# Designing a minibinder for an archaeal Hsp20 protein

The surface our binder covers has two parts: a long helix near the target's N-terminus, with hydrophobic side chains running between charged ones, and a neighbouring patch of loops, strands and a short helical stretch. The target is an Hsp20/alpha-crystallin family protein from Desulfurococcaceae, possibly just one domain of it.

Target sequence: MTSDEGPLDRLFKRIEKAMREIEEAVTREVERAIKELKHEEREVRVFAESIEPLYTMRDLGDRIVIYVDIPYADTEKVNVWFEDNVMYVKAKLRSRLDIGKWSERYRGVEVEEYNLSITLPIRPRPEKTTIRVKRGVLEVVIYK

The binder has 63 residues and three helices, with the second lying across both parts of that surface.

Starting binder: DSFLAKLFDEEEWFILVVLMNLARKEMKKRVRKIKGFDKLSEKEQKEKMKKIMKEAFEELVNQ

Every structure and binding effect here is a computer prediction, with nothing measured in the lab. Each variant adds mutations to the template, meaning the best binder so far, and is compared with it. Because the mutations arrive together, explanations of their individual effects are inferences.

1. Q: Which way does predicted binding move with Glu10Ser, Val17Leu and Leu19Gln? A: Downward, so the template stays. On the binder's second helix, Glu10 forms a salt bridge with the target's Arg94 and a hydrogen bond to its Tyr72 backbone. The short, neutral serine loses both, a plausible cause. Leu17 reaches further, to the target's Asp69 and Tyr114, while position 19 remains at the margin of the interface.

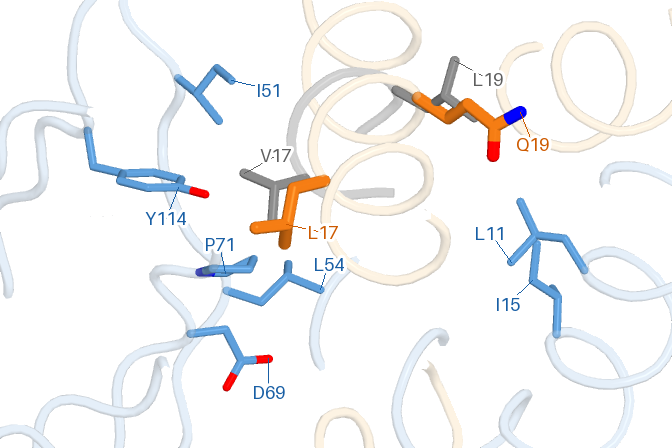
Val17Leu and Leu19Gln near target Leu11, Ile15, Leu54 and Pro71, with old side chains gray, new ones orange and target residues blue. In every panel, a dashed line is a polar contact in that particular model; the description keeps to bonds found in a majority of the models.

2. Q: If we swap in Leu7Asn, Val61Phe and Asn62Tyr, does the binder hold on any differently? A: Not really; the predicted hold is much the same, and we keep the template. In the first helix, Asn7 gives up leucine's contacts with the target's Arg14, Ala18 and Glu21. At the binder's far end, Phe61 moves from the target's Phe12 to its Ile15, and Tyr62 settles against Phe12. Gains and losses may cancel.

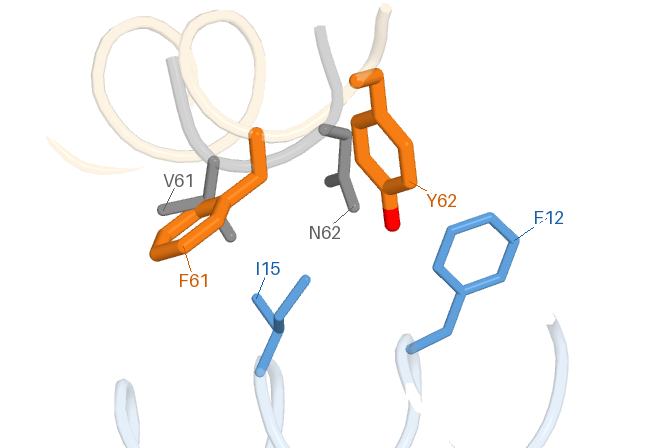
Val61Phe and Asn62Tyr beside target Phe12 and Ile15.

3. Q: Could you say whether the binder attaches better after Leu7Trp, Phe14Trp and Val31Pro? A: No, it is predicted to attach less well, and the variant is dropped. Binder Phe14 sits in a hydrophobic pocket lined by the target's Pro71, Leu93 and Leu97. Tryptophan touches more of that pocket, so lost packing there is no explanation. However, Trp7 loses a backbone hydrogen bond to the target's Arg14, and proline may disturb the second helix, where binder Arg24 and Lys28 also lose contacts.

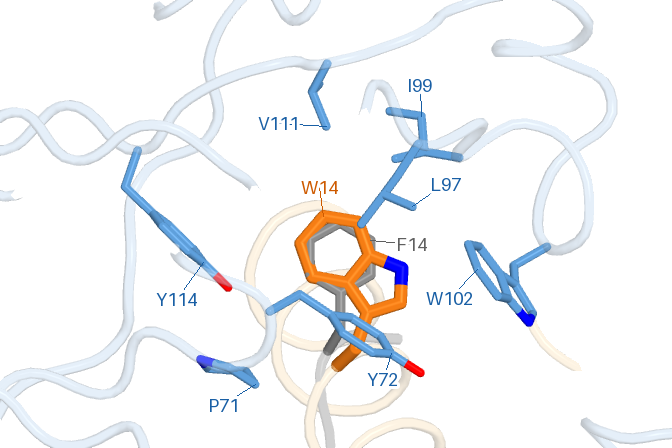
Phe14Trp among target Pro71, Tyr72, Leu97, Val111 and Tyr114.

4. Q: Does the Ser2Asp, Trp13Arg and Lys28Tyr variant bind less or more avidly than the template? A: About equally, by prediction, so nothing is carried forward. Arg13 replaces tryptophan's hydrogen bond to the target's Asp69 with a salt bridge, but Asp2 puts a negative charge near that same aspartate. Tyr28 trades a salt bridge with the target's Glu36 for a hydrogen bond and extra packing on its Leu37. The exchanges seem to balance.

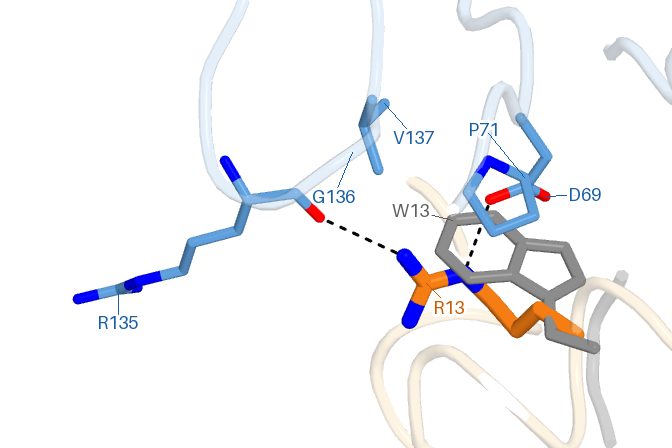
Trp13Arg beside target Asp69, Pro71 and Arg135.

5. Q: What do Asp1Ser, Lys6Glu and Ile15Leu do to complex formation? A: They are predicted to favor it, and this variant becomes the template. Binder Leu15 keeps isoleucine's contacts with the target's Leu11 and Trp102 and also reaches its Leu8. Leucine generally suits a helix better, too. Position 1 only grazes the target and position 6 has no lasting contact, so Leu15 offers the most visible explanation, though it is not tested alone.

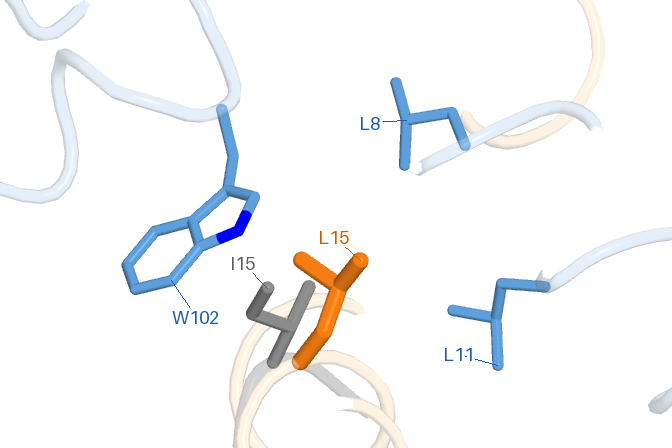
Ile15Leu with target Leu8, Leu11 and Trp102.

6. Q: In which direction do Phe3Glu, Val18Ala and Met53Phe move binding? A: Downward in the prediction, leaving the template in place. Binder Ala18 is too short to keep valine's packing against the target's Ile99. In the third helix, flexible Met53 lies along the target's Val26, Glu29 and Val30, whereas the rigid phenylalanine meets only Val26. Glu3 also brings a like charge near the target's Glu21. The lost packing is a reasonable suspect.

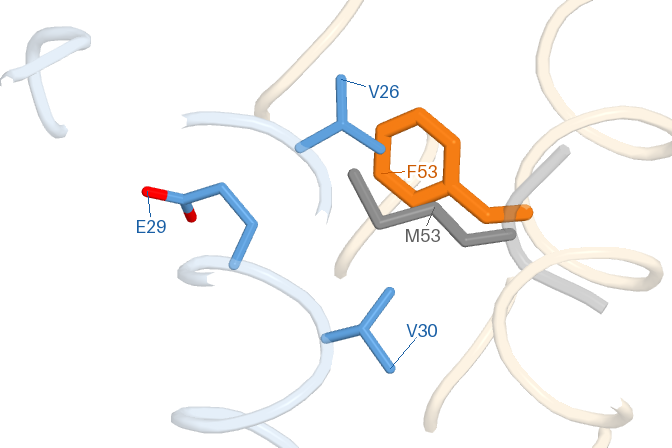
Met53Phe against target Val26, Glu29 and Val30.

7. Q: With Glu10Lys, Glu12Phe and Gln63Trp swapped in, does the binder's hold change? A: Yes, the predicted hold is far weaker, and we discard the variant. Binder Glu10 and Glu12 pair with the target's Arg94 and Arg14, respectively. Lys10 turns the first attraction into a likely repulsion, and Phe12 finds no stable contact to replace the second. New packing between the terminal Trp63 and the target's Arg105 apparently cannot compensate.

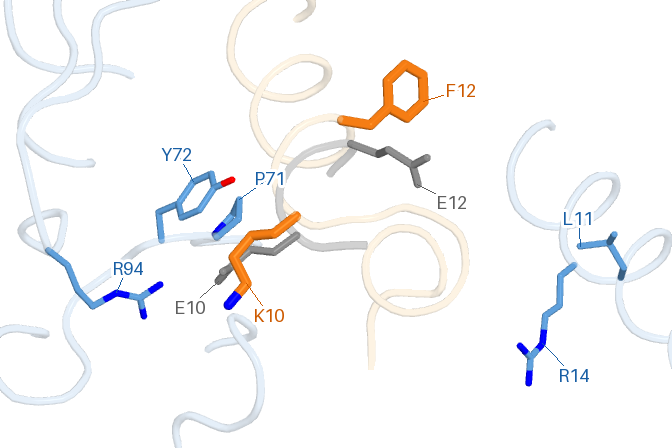
Glu10Lys and Glu12Phe near target Arg14, Tyr72 and Arg94.

8. Q: Would you say the binder attaches better after Glu12Ser, Leu16Ile and Val18Ser? A: No, attachment is predicted to weaken, so the template stands. Binder Ser12 loses the salt bridge to the target's Arg14, and small, polar Ser18 hardly reaches its hydrophobic Ile51 and Ile99. Ile16 does sit more firmly against the target's Ile22 than leucine does, which makes the serines the likelier problem.

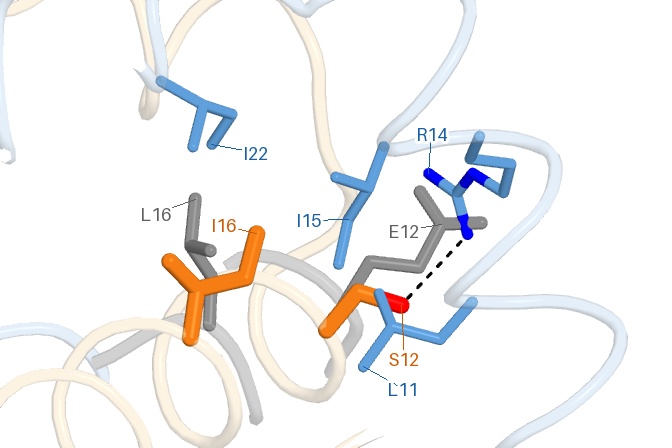
Glu12Ser and Leu16Ile beside target Leu11, Arg14, Ile15 and Ile22.

9. Q: Is the Glu6Ser, Glu10Asp and Phe14Leu variant a less or more avid binder than the template? A: Less avid, as modelled, and it is set aside. Binder Asp10 keeps the salt bridge to the target's Arg94 but, being shorter, misses the hydrogen bond to its Tyr72 backbone. Leu14 fills less of the pocket, losing the target's Pro71, Leu93 and Trp102, among others. Position 6 still makes no lasting contact. Reach seems to matter even when charge or hydrophobicity is preserved.

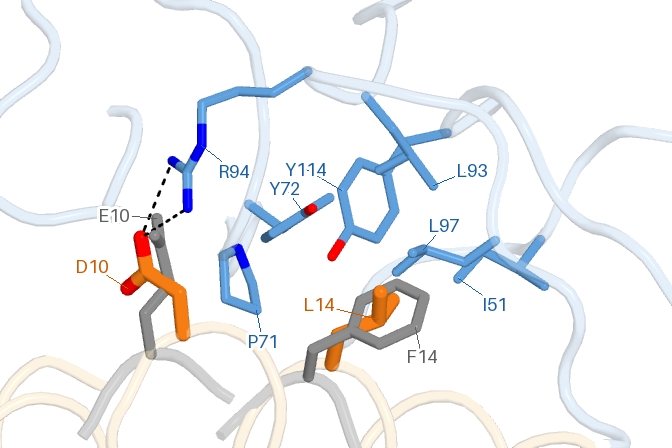
Phe14Leu and Glu10Asp with target Pro71, Tyr72, Leu93, Arg94 and Leu97.

10. Q: How should complex formation respond to Phe14Val, Arg24Trp and Phe37Tyr? A: It is predicted to be strongly disfavored, and the template is unchanged. Of the pocket around binder position 14, valine touches only the target's Pro71 and Leu97. Trp24 packs along the target's long helix but forfeits arginine's salt bridges to its Glu29 and Glu52. Loop position 37 stays clear of the target. An underfilled pocket and lost charge pairs probably both contribute.

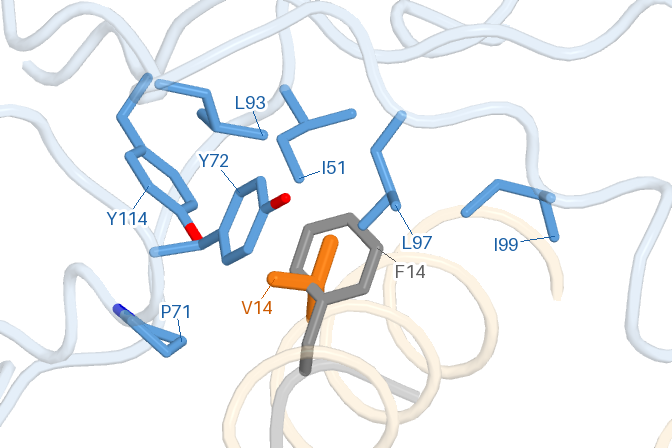
Phe14Val among target Pro71, Tyr72, Leu93, Leu97 and Ile99.

11. Q: Which way does binding go with Leu16Ile, Leu19Phe and Asn21Asp? A: Upward, according to the prediction, giving us a new template. Binder Ile16 packs against the target's Leu11, Ile15 and Ile22, which leucine only brushes. Phe19 adds the target's Leu11 to an existing contact with its Leu8. Asp21 keeps the hydrogen bond to the target's Glu52 backbone, though near a like charge. Closer packing may explain the gain, but Leu16Ile also appears in variant 8, so it is no guarantee.

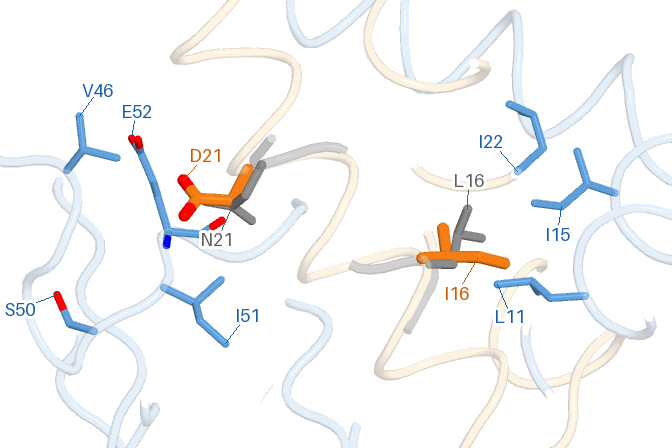
Asn21Asp and Leu16Ile with target Leu11, Ile15, Ile22, Ile51 and Glu52.

12. Q: If we bring in Glu26Phe, Met27Arg and Leu60Arg, does the binder hold on differently? A: Yes, it is predicted to lose much of its hold, and we pass on it. The binder shifts on the target. Near the end of the third helix, Arg60 loses leucine's packing on the target's Tyr106. Phe26 newly meets the target's Glu40 and Glu43, while Arg27 just skims its Glu36. Binder Ile16 and Met20 also lose hydrophobic contacts, so blame is hard to place.

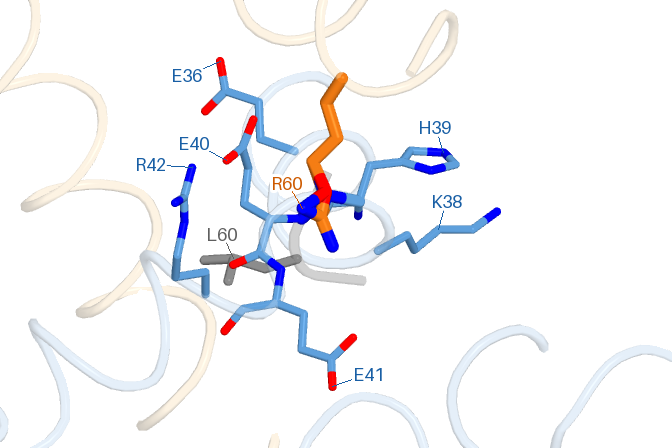
Leu60Arg, with the template overlaid on the variant's pose and target Glu36, Lys38, His39, Glu40, Glu41 and Arg42 drawn.

13. Q: Can you tell me whether Phe14Ser, Arg32Met and Leu60Gln make the binder attach better? A: No, predicted attachment is far poorer, and the template remains. Binder Ser14 touches only the target's Pro71, leaving the hydrophobic pocket largely empty. Gln60 still packs on the target's Tyr106 and adds a hydrogen bond to it, while position 32 has no stable contact either way. Together with variants 9 and 10, this points toward the missing ring at position 14.

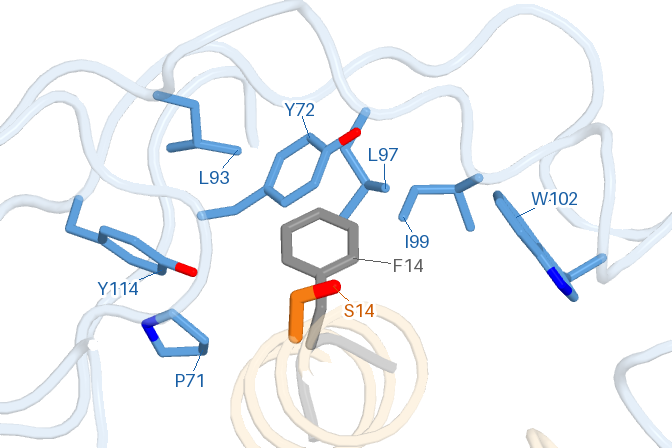
Phe14Ser among target Pro71, Tyr72, Leu93, Leu97 and Trp102.

14. Q: Does the Ser1Asp, Ile16Leu and Asp21Asn variant bind less or more avidly? A: Less avidly, the prediction says, so these returns to the starting residues are not kept. Binder Leu16 loses the target's Ile15. Asn21 keeps its hydrogen bond to the target's Glu52 backbone but no longer packs against Ile51 or Glu52. Position 1 stays peripheral. Phe19 is still present, suggesting that the template's advantage rests on more than that ring.

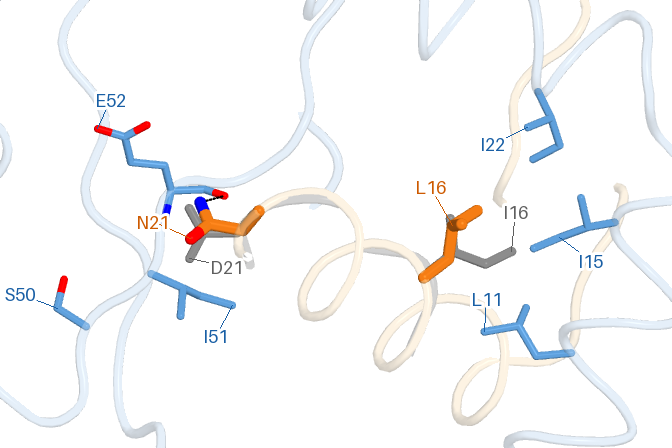
Ile16Leu and Asp21Asn beside target Ile15, Ile22, Ile51 and Glu52.

15. Q: What effect should Phe3Glu, Trp13His and Glu58Phe have on complex formation? A: It is predicted to be favored, and this becomes the template. In the binder's third helix, Glu58 has no lasting contact, whereas phenylalanine lies against the target's Phe12, Ile15 and Met19. Covering that hydrophobic patch is the likeliest gain. The smaller His13 keeps the hydrogen bond to the target's Asp69 but loses its Gly136 and Val137. Glu3, also present in variant 6, sits near the target's like-charged Glu21 and Glu24 and may simply be tolerated.

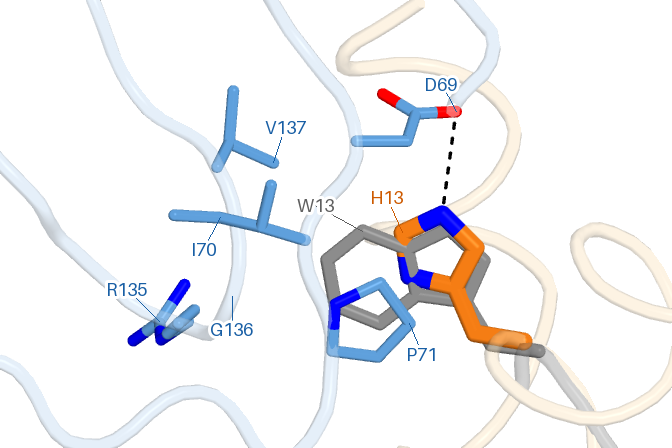
Trp13His with target Asp69, Pro71, Gly136 and Val137.

16. Q: Where does binding move with Ser1Leu, Val18Glu and Asn62Ser? A: Nowhere much; the prediction stays flat and the template stays put. Binder Glu18 still packs against the target's Ile51 and Ile99, presumably through its nonpolar stem. Alanine and serine fall short there, so reach may count for more than strict hydrophobicity. Leu1 gains packing and a backbone hydrogen bond with the target's Tyr67, and Ser62 keeps touching its Phe12.

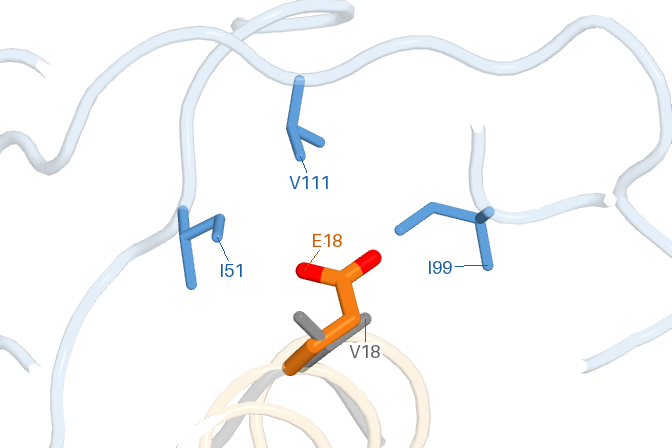
Val18Glu beside target Ile51, Ile99 and Val111.

17. Q: If we swap in Ala5Val, Glu12Asp and Leu15Met, is the hold any different? A: Not really; it is computed to be about as before, and the template is retained. Binder Asp12 preserves the salt bridge to the target's Arg14, and Met15 covers its Leu11 and Trp102 as leucine does. Val5 gains contacts with the target's Arg135 and Val137, while binder Leu7 loses a backbone hydrogen bond. Positions 12 and 15 seem to accept close chemical relatives.

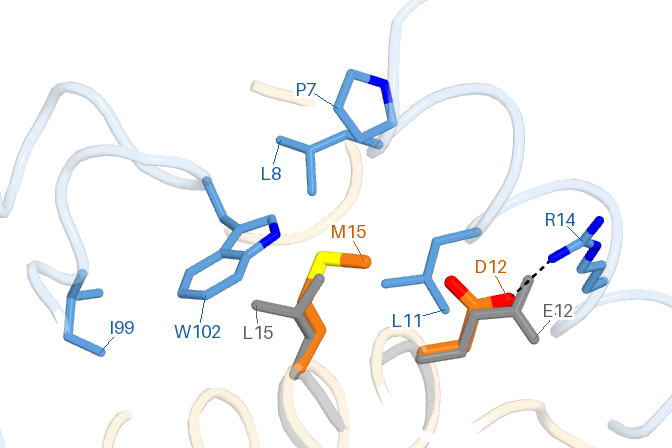
Leu15Met and Glu12Asp with target Leu11, Arg14 and Trp102.

18. Q: Could you say whether attachment improves after Leu7Ile, Glu11Lys and Asp21Glu? A: No, it is predicted to decline, and the variant goes no further. Binder Lys11 still lies against the target's Trp102 but loses glutamate's hydrogen bond to it. Ile7 adds a contact with the target's Ala18, and the longer Glu21 reaches its Phe47. Binder residues 14, 17 and 18 each lose some packing, hinting that the second helix sits less snugly, though the cause is unclear.

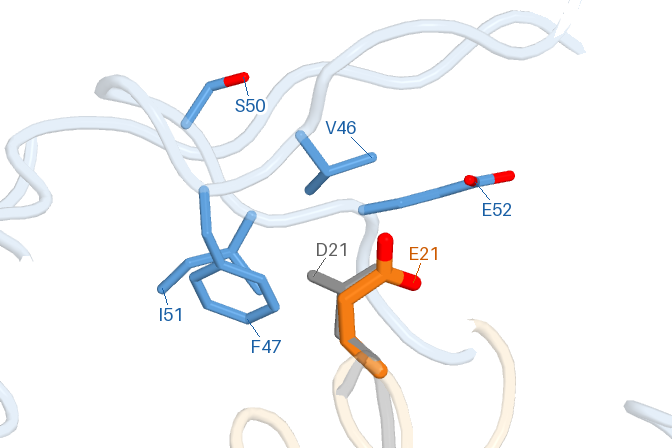
Asp21Glu near target Phe47, Ile51 and Glu52.

19. Q: Is binding less or more avid with Phe8Trp, Phe19Tyr and Gln63Asn? A: Less avid in the model, so we keep the template. In the binder's first loop, Trp8 loses phenylalanine's contact with the target's Leu11. Tyr19 gains a hydrogen bond to the target's Trp102 backbone but gives up packing on its Leu8, and the shorter Asn63 no longer reaches its Arg105. Binder Leu15 and Ile16 lose contacts too, suggesting a looser hydrophobic cluster.

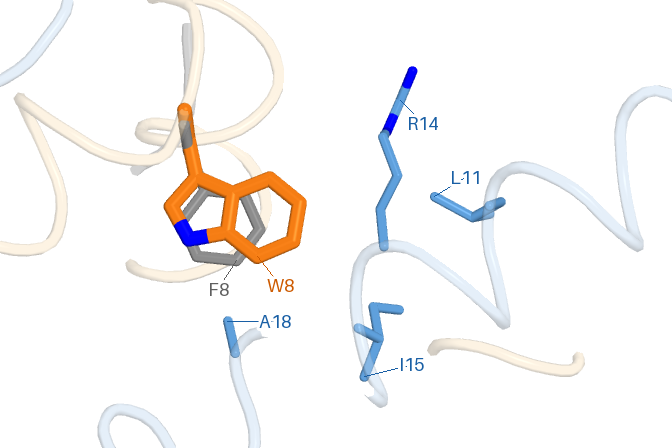
Phe8Trp against target Leu11, Arg14, Ile15 and Ala18.

The best design overall is variant 15, which carries Asp1Ser, Phe3Glu, Lys6Glu, Trp13His, Ile15Leu, Leu16Ile, Leu19Phe, Asn21Asp and Glu58Phe. It is predicted to bind far better than the starting binder, with a confidently modelled interface.

Final binder: SSELAELFDEEEHFLIVVFMDLARKEMKKRVRKIKGFDKLSEKEQKEKMKKIMKEAFFELVNQ

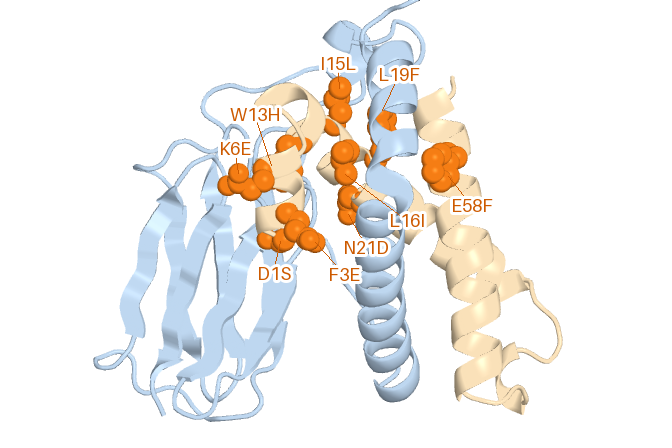
The final complex, with the target pale blue, the binder pale orange and side chains that differ from the start as orange spheres.

So what does this target want? The predictions favor phenylalanine at binder position 14, filling the pocket formed by the target's Pro71, Tyr72, Leu93, Leu97, Ile99 and Trp102. They also favor hydrophobic cover along the target's long helix, from binder Phe8, Leu15 (or methionine), Ile16, Phe19, Met53 and Phe58. Binder position 18 appears to need enough length to reach the target's Ile51 and Ile99, and Leu60 is best left against its Tyr106.

Around that core, the favored polar residues are binder Glu10 for the target's Arg94 and Tyr72 backbone, an acid at position 12 for its Arg14, Glu11 for its Trp102, and a hydrogen-bond donor at position 13 for its Asp69. The best design also places Asp21 beside the target's Ile51 and pairs Arg24 with its Glu29 and Glu52.

The predictions argue against shrinking position 14, putting very small side chains at 18, and removing or reversing the negative charges at 10 and 12. Extra bulk alone is no dependable gain, and since every mutation is tested in company, each preference remains an inference.